# Reading a minibinder interface, one substitution at a time

The target is a stress-response A/B barrel domain-containing protein from Pseudomonadota: MFKHIVMWDLRADTPEEKARATQFVKQQFESLRGQVPGLLRIEVGIDSSRVAYACDVVLYSEFDSQAALDGYATHPAHLRVREALGDLRIARHQVDFAADPG

The starting design is a helical minibinder of 76 residues: SELDAIEDPLEFYTRLYAAAKEAYEAGDTKLLSELVEVLAKRQGLTPAEIEEYKNDGKAFVEILESAVDEFRNGRQ

Predicted starting complex, target first:
Amino acid sequence: MFKHIVMWDLRADTPEEKARATQFVKQQFESLRGQVPGLLRIEVGIDSSRVAYACDVVLYSEFDSQAALDGYATHPAHLRVREALGDLRIARHQVDFAADPG
Amino acid sequence: SELDAIEDPLEFYTRLYAAAKEAYEAGDTKLLSELVEVLAKRQGLTPAEIEEYKNDGKAFVEILESAVDEFRNGRQ
């Protein structure tokens, strides 16, 4: 099992824009559930801490294989999410790793 | 097809994009439909996705361009 974890800051000038942006990212990525071969779990978490060093959102995803994770990058459903987000994601931090059997 | 045998993802998408673009510009809807099936096999497209791309060759060429851009420009 492989985990793909990505954190972003989002382009937003007001708290209201931030709230809409985080919900939009959540809706867009979670819509991939059931559409990508080997995608076992997908969730977008929205930061509740609001500390200075917190990112705005985290994508948490699990794949049944490295091949499934590789195919996800260019799967048409995921590419459509990328297009819908445009330039909304302005900073990115990522860890991909093979998970212990769980 | 020869495209099915390509193991390297960048080579696969680069060649599939080139073939689809040429077929689209030539109005070769039969070849475009065959190329949609090549993508569907590689990526496990849903029946709805297959129908969409067979009915919209421009959308098909555009999504392949996006895939090539993903490899050239990195991360998403």

The site is a mostly helical stretch of the target running from G71 to E83, with R92 on a nearby strand. T74, H75, P76 and L79 offer a mix of polar and nonpolar surface, while R80 and R82 carry positive charge. The binder meets this stretch with side chains from all four of its helices.

All structures and outcomes here come from prediction, not from measurement. Each design makes one substitution in the incumbent, the best binder so far, and is compared with it.

## Around target P76 and R80

The first design substitutes Y to F at position 53, in helix 3, and is predicted to boost binding. The tyrosine rests against target P76, whereas the phenylalanine touches both P76 and R80. Removing the hydroxyl probably lets the ring settle against the arginine side chain while staying on the proline. This design becomes the incumbent.

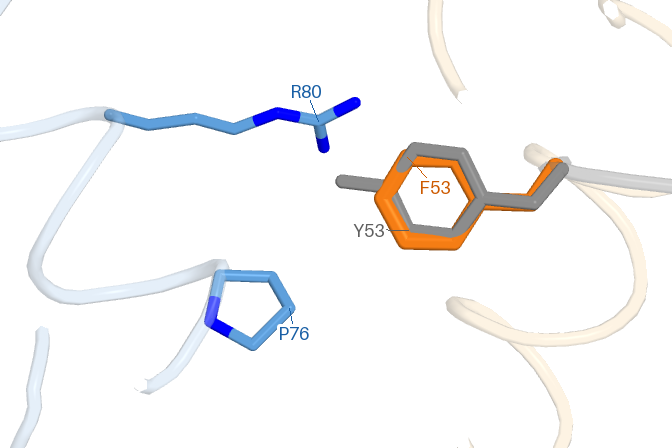
Y to F at position 53, with the old side chain in gray, the new one in orange, and target P76 and R80 in blue. Each close-up shows one of several predicted models, with close polar atoms joined by dashes; the text counts only contacts that most of the models share.

Q to I at position 43, in helix 2, is predicted to be severely damaging. The glutamine hydrogen-bonds to target T74 and the backbone of G71, and lies against H75 and P76. With isoleucine, the binder cannot be placed reliably on the target. A branched hydrocarbon side chain cannot supply those hydrogen bonds, which is a likely cause.

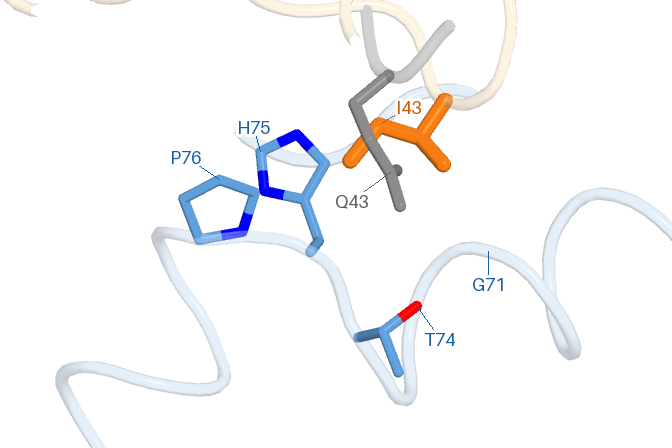
Q to I at position 43, beside target G71, T74, H75 and P76.

With E to D at position 49, in helix 3, the design ranks lower. The glutamate only grazes target Q35, H75 and A77. The shorter aspartate forms a salt bridge with target R80, but binder F53 loses its contact with that arginine. The new charge pair may draw R80 away from a more useful arrangement, so a gained contact needs weighing against what it displaces.

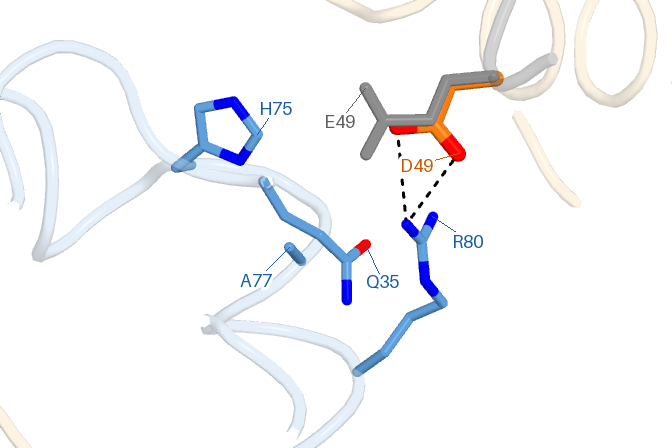
E to D at position 49, with target Q35, H75, A77 and R80.

A turn further along helix 3, E to V at position 52 is predicted to diminish binding sharply. The glutamate makes a salt bridge with target R80, and the valine design has no dependable bound pose. Valine is short and uncharged, so the result suggests that R80 needs an acidic partner at this position.

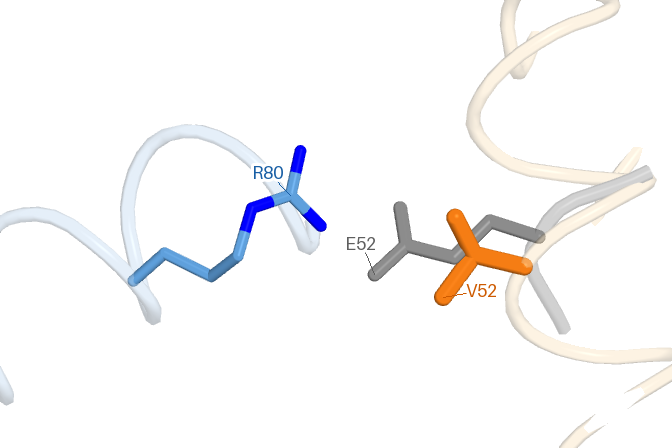
E to V at position 52, near target R80.

Substituting I to R at position 63, in helix 4, is predicted to be strongly deleterious. The isoleucine sits against the nonpolar side chains of target P76 and L79. No convincing complex emerges with arginine, plausibly because it brings a long, positively charged group onto a hydrophobic patch next to the target's own R80.

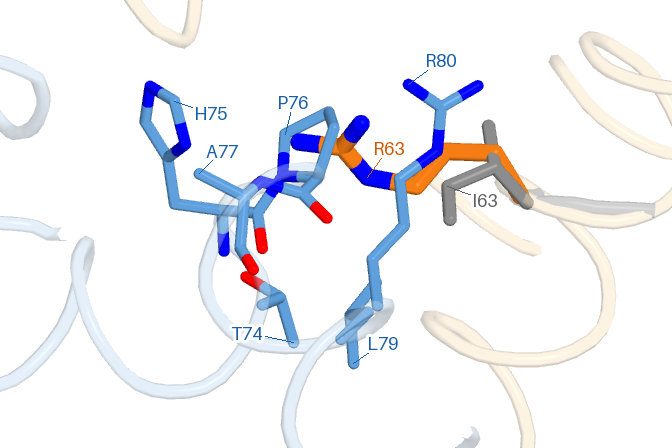
I to R at position 63, with the variant overlaid on the earlier pose, near target P76, L79 and R80.

F to M at position 53 ranks far lower. The phenylalanine spans target P76 and R80, while methionine leaves the binder's placement uncertain. Both tyrosine and phenylalanine support a defined complex, so the position appears to need a flat, rigid ring, and hydrophobicity alone seems insufficient. The incumbent still differs from the start only by F53.

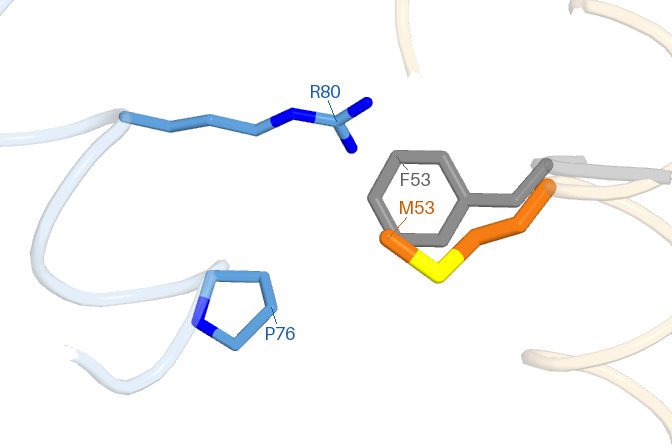
F to M at position 53, with the variant overlaid on the earlier pose, beside target P76 and R80.

## Around target T74 and R82

D to E at position 69, in helix 4, is predicted to be neutral. The aspartate forms a salt bridge with target R82, whereas the longer glutamate finds no steady partner. Binder S66 also loses its hydrogen bond to R82. These interactions seem to contribute little, perhaps because binder E70 also pairs with that arginine. D69 stays.

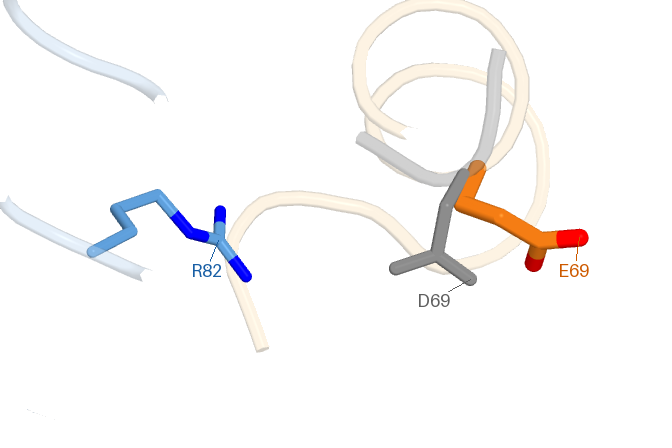
D to E at position 69, near target R82.

In helix 1, Y to F at position 13 is predicted to be beneficial. Either ring lies against target T74. The contact changes occur at binder Q43, which trades a hydrogen bond to the backbone of target G71 for one to the backbone of H75 and no longer rests on P76. Losing the hydroxyl may let this neighborhood settle differently, though the contacts do not establish the cause. F13 is carried forward.

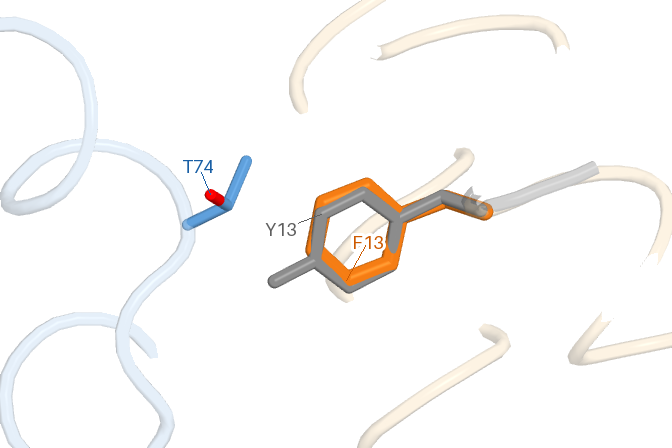
Y to F at position 13, beside target T74.

Q to N at position 43 is predicted to diminish binding greatly. In the incumbent, the glutamine hydrogen-bonds to target T74 and H75. Asparagine bonds instead to the backbone of G71 and touches H75 and P76. Elsewhere, binder E70 leaves target T74, and binder D69 gains a salt bridge with R82. The amide is retained but sits one carbon closer to the backbone, which suggests that reach matters as well as polarity.

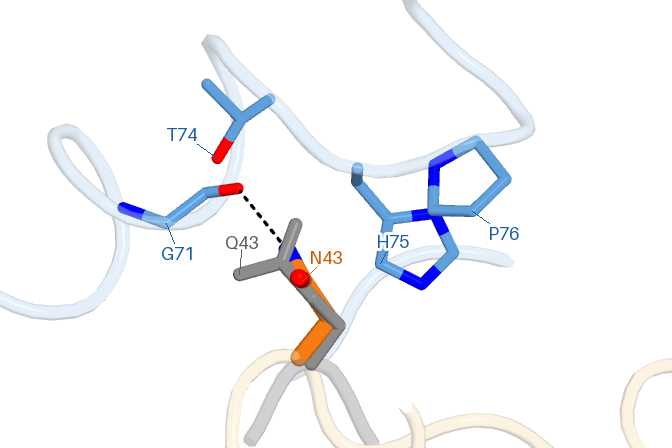
Q to N at position 43, with target G71, T74, H75 and P76.

## Binder helix 4 and the tail

S to M at position 66 is predicted to be advantageous. The serine touches target L79, and the methionine keeps that contact while extending to E83. A larger nonpolar side chain can presumably cover more of the leucine along with the carbon stem of the glutamate. M66 joins the incumbent.

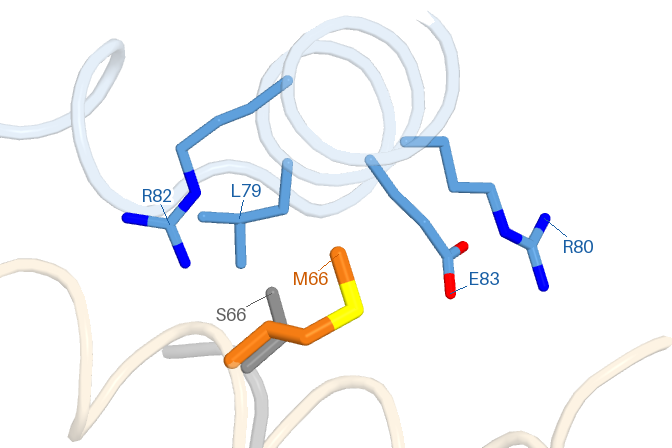
S to M at position 66, with target L79, R80, R82 and E83.

The design with F to L at position 71 ranks higher and takes over as incumbent. Both side chains contact target T74. Around them, binder E70 shifts from target T74 to L79, and binder D69 forms a salt bridge with R82. The smaller leucine may preserve nonpolar contact with the threonine while allowing helix 4 to sit more comfortably.

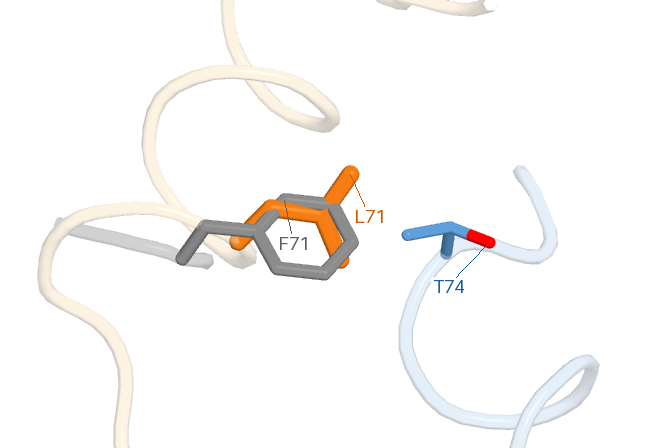
F to L at position 71, beside target T74.

At the same spot, L to D at position 71 is predicted to be deleterious. Where leucine rests against target T74, aspartate hardly reaches it. Binder Q43 also loses its packing against T74, and the salt bridge from binder D69 to R82 disappears. A short, charged group seems a poor neighbor for the threonine's methyl group, so L71 is retained.

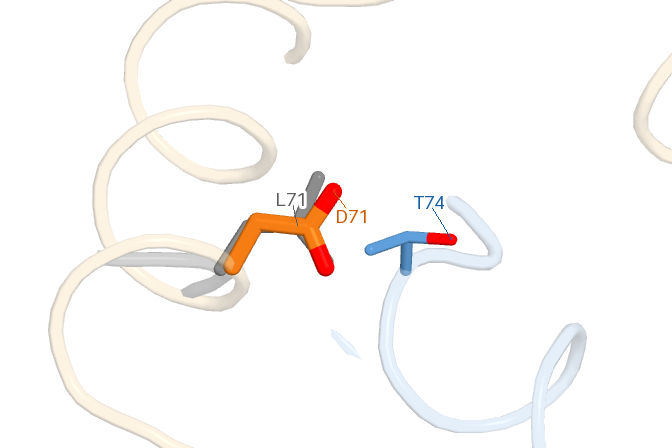
L to D at position 71, beside target T74.

Q to N at position 76, the binder's C-terminal residue, is predicted to be tolerated, with no clear gain. The glutamine only brushes target R92, while the asparagine hydrogen-bonds to it through its own backbone. Chain ends tend to be mobile, which may explain why the bond counts for little. The incumbent keeps Q76.

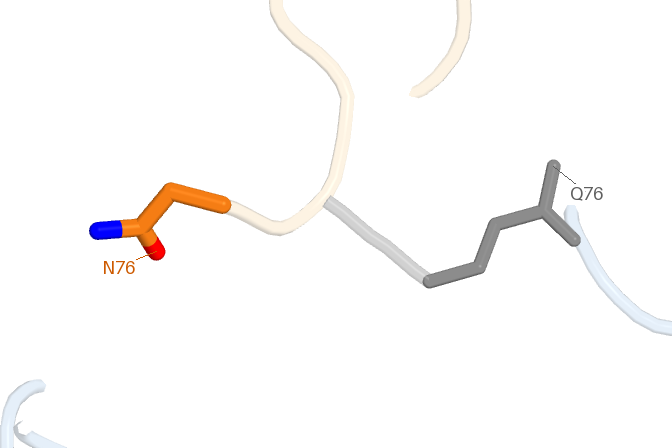
Q to N at position 76, with the old binder overlaid on the new pose.

I to M at position 63 is predicted to diminish binding. Methionine contacts target P76 and L79 just as isoleucine does, but binder F53 loses its contact with target R80. The cost is smaller than with arginine, suggesting that nonpolar character is the first requirement here and that isoleucine's compact, branched shape refines the fit.

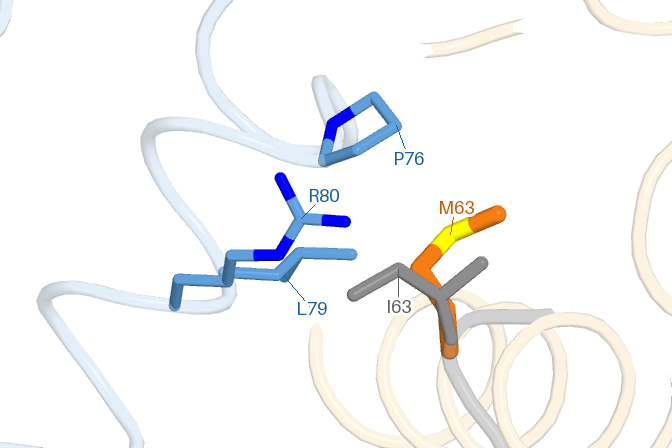
I to M at position 63, with target P76, L79 and R80.

## Binder helix 2 and the adjoining loop

Q to L at position 43 ranks much lower. The glutamine's hydrogen bonds to target T74 and H75 are lost, and leucine merely leans on H75. Leucine is close to glutamine in size but has no polar tip. Together with isoleucine and asparagine, it points to a need for both the amide and the length to position it.

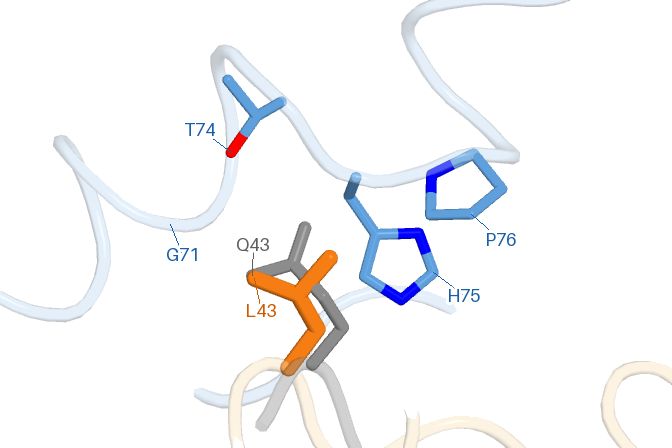
Q to L at position 43, with target G71, T74, H75 and P76.

In the loop that follows, G to M at position 44 is predicted to be neutral. Glycine makes only glancing contact with target P37 and H75. Methionine settles against P37, but binder Q43 loses its hydrogen bond to the backbone of target H75. The gain and the loss may offset each other, and G44 remains.

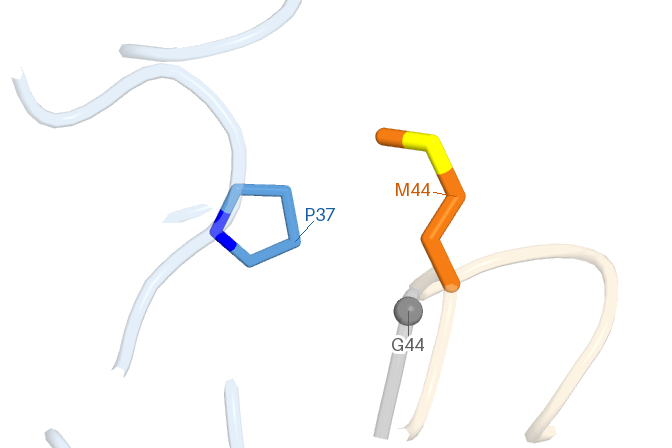
G to M at position 44, near target P37.

## Along target L79, R82 and E83

D to E at position 69, now tried alongside F13, M66 and L71, again ranks about level with the incumbent. As before, the salt bridge to target R82 is lost and no lasting contact replaces it. The same result in two backgrounds strengthens the inference that this bridge is dispensable. The substitution is not adopted.

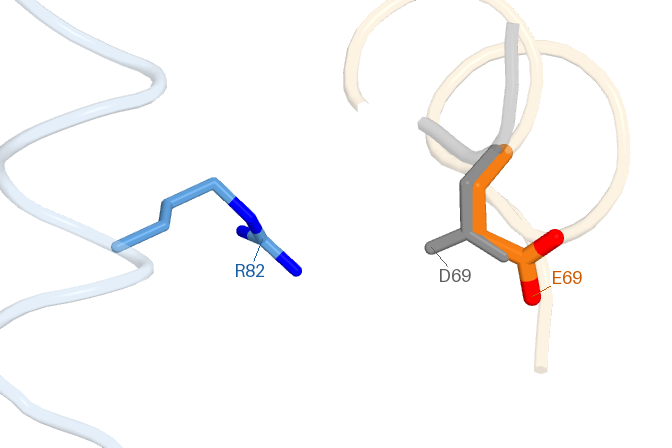
D to E at position 69, with target R82.

M to I at position 66 is predicted to be tolerated, leaving the ranking essentially unchanged. Isoleucine keeps the contacts with target L79 and E83, and its backbone hydrogen-bonds to R82, while binder E70 loses contact with target A73. Either sizeable nonpolar side chain apparently serves here, and the incumbent retains M66.

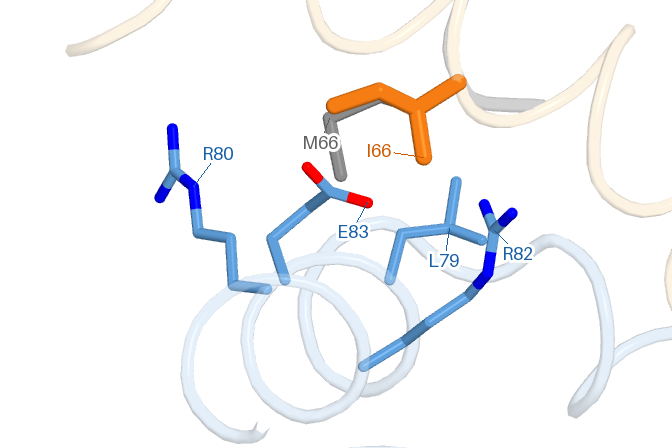
M to I at position 66, with target L79, R80, R82 and E83.

## The whole interface

The best design overall has this sequence: SELDAIEDPLEFFTRLYAAAKEAYEAGDTKLLSELVEVLAKRQGLTPAEIEEFKNDGKAFVEILEMAVDELRNGRQ

It combines Y to F at position 13, Y to F at position 53, S to M at position 66 and F to L at position 71. It ranks far higher than the start, and its interface is predicted with confidence.

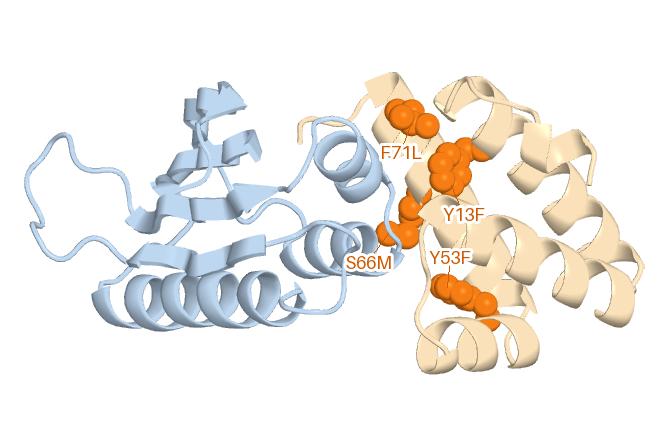
The final complex, with the target in pale blue, the binder in pale orange, and the side chains that differ from the start as orange spheres.

For this target, the predictions favor specific polar anchors set among closely fitted nonpolar side chains. The anchors are glutamine at binder position 43, hydrogen-bonding to target T74 and H75, and glutamate at 52, pairing with target R80. Around target P76, they favor phenylalanine at 53 and isoleucine at 63. Target T74 is best served by phenylalanine at 13 and leucine at 71, and target L79 and E83 by methionine or isoleucine at 66.

Binder positions 44, 69 and 76 accept the substitutions tried with little effect. Binder L45, A67, E70 and R75 also contact the target, but their importance is untested.

The predictions argue most strongly against shortening the side chain or removing the amide at binder position 43, removing the charge at 52, giving up the ring at 53, or placing a positive charge at 63. They also disfavor aspartate at 71 against target T74, as well as aspartate at 49 and methionine at 63, both of which cost F53 its contact with target R80.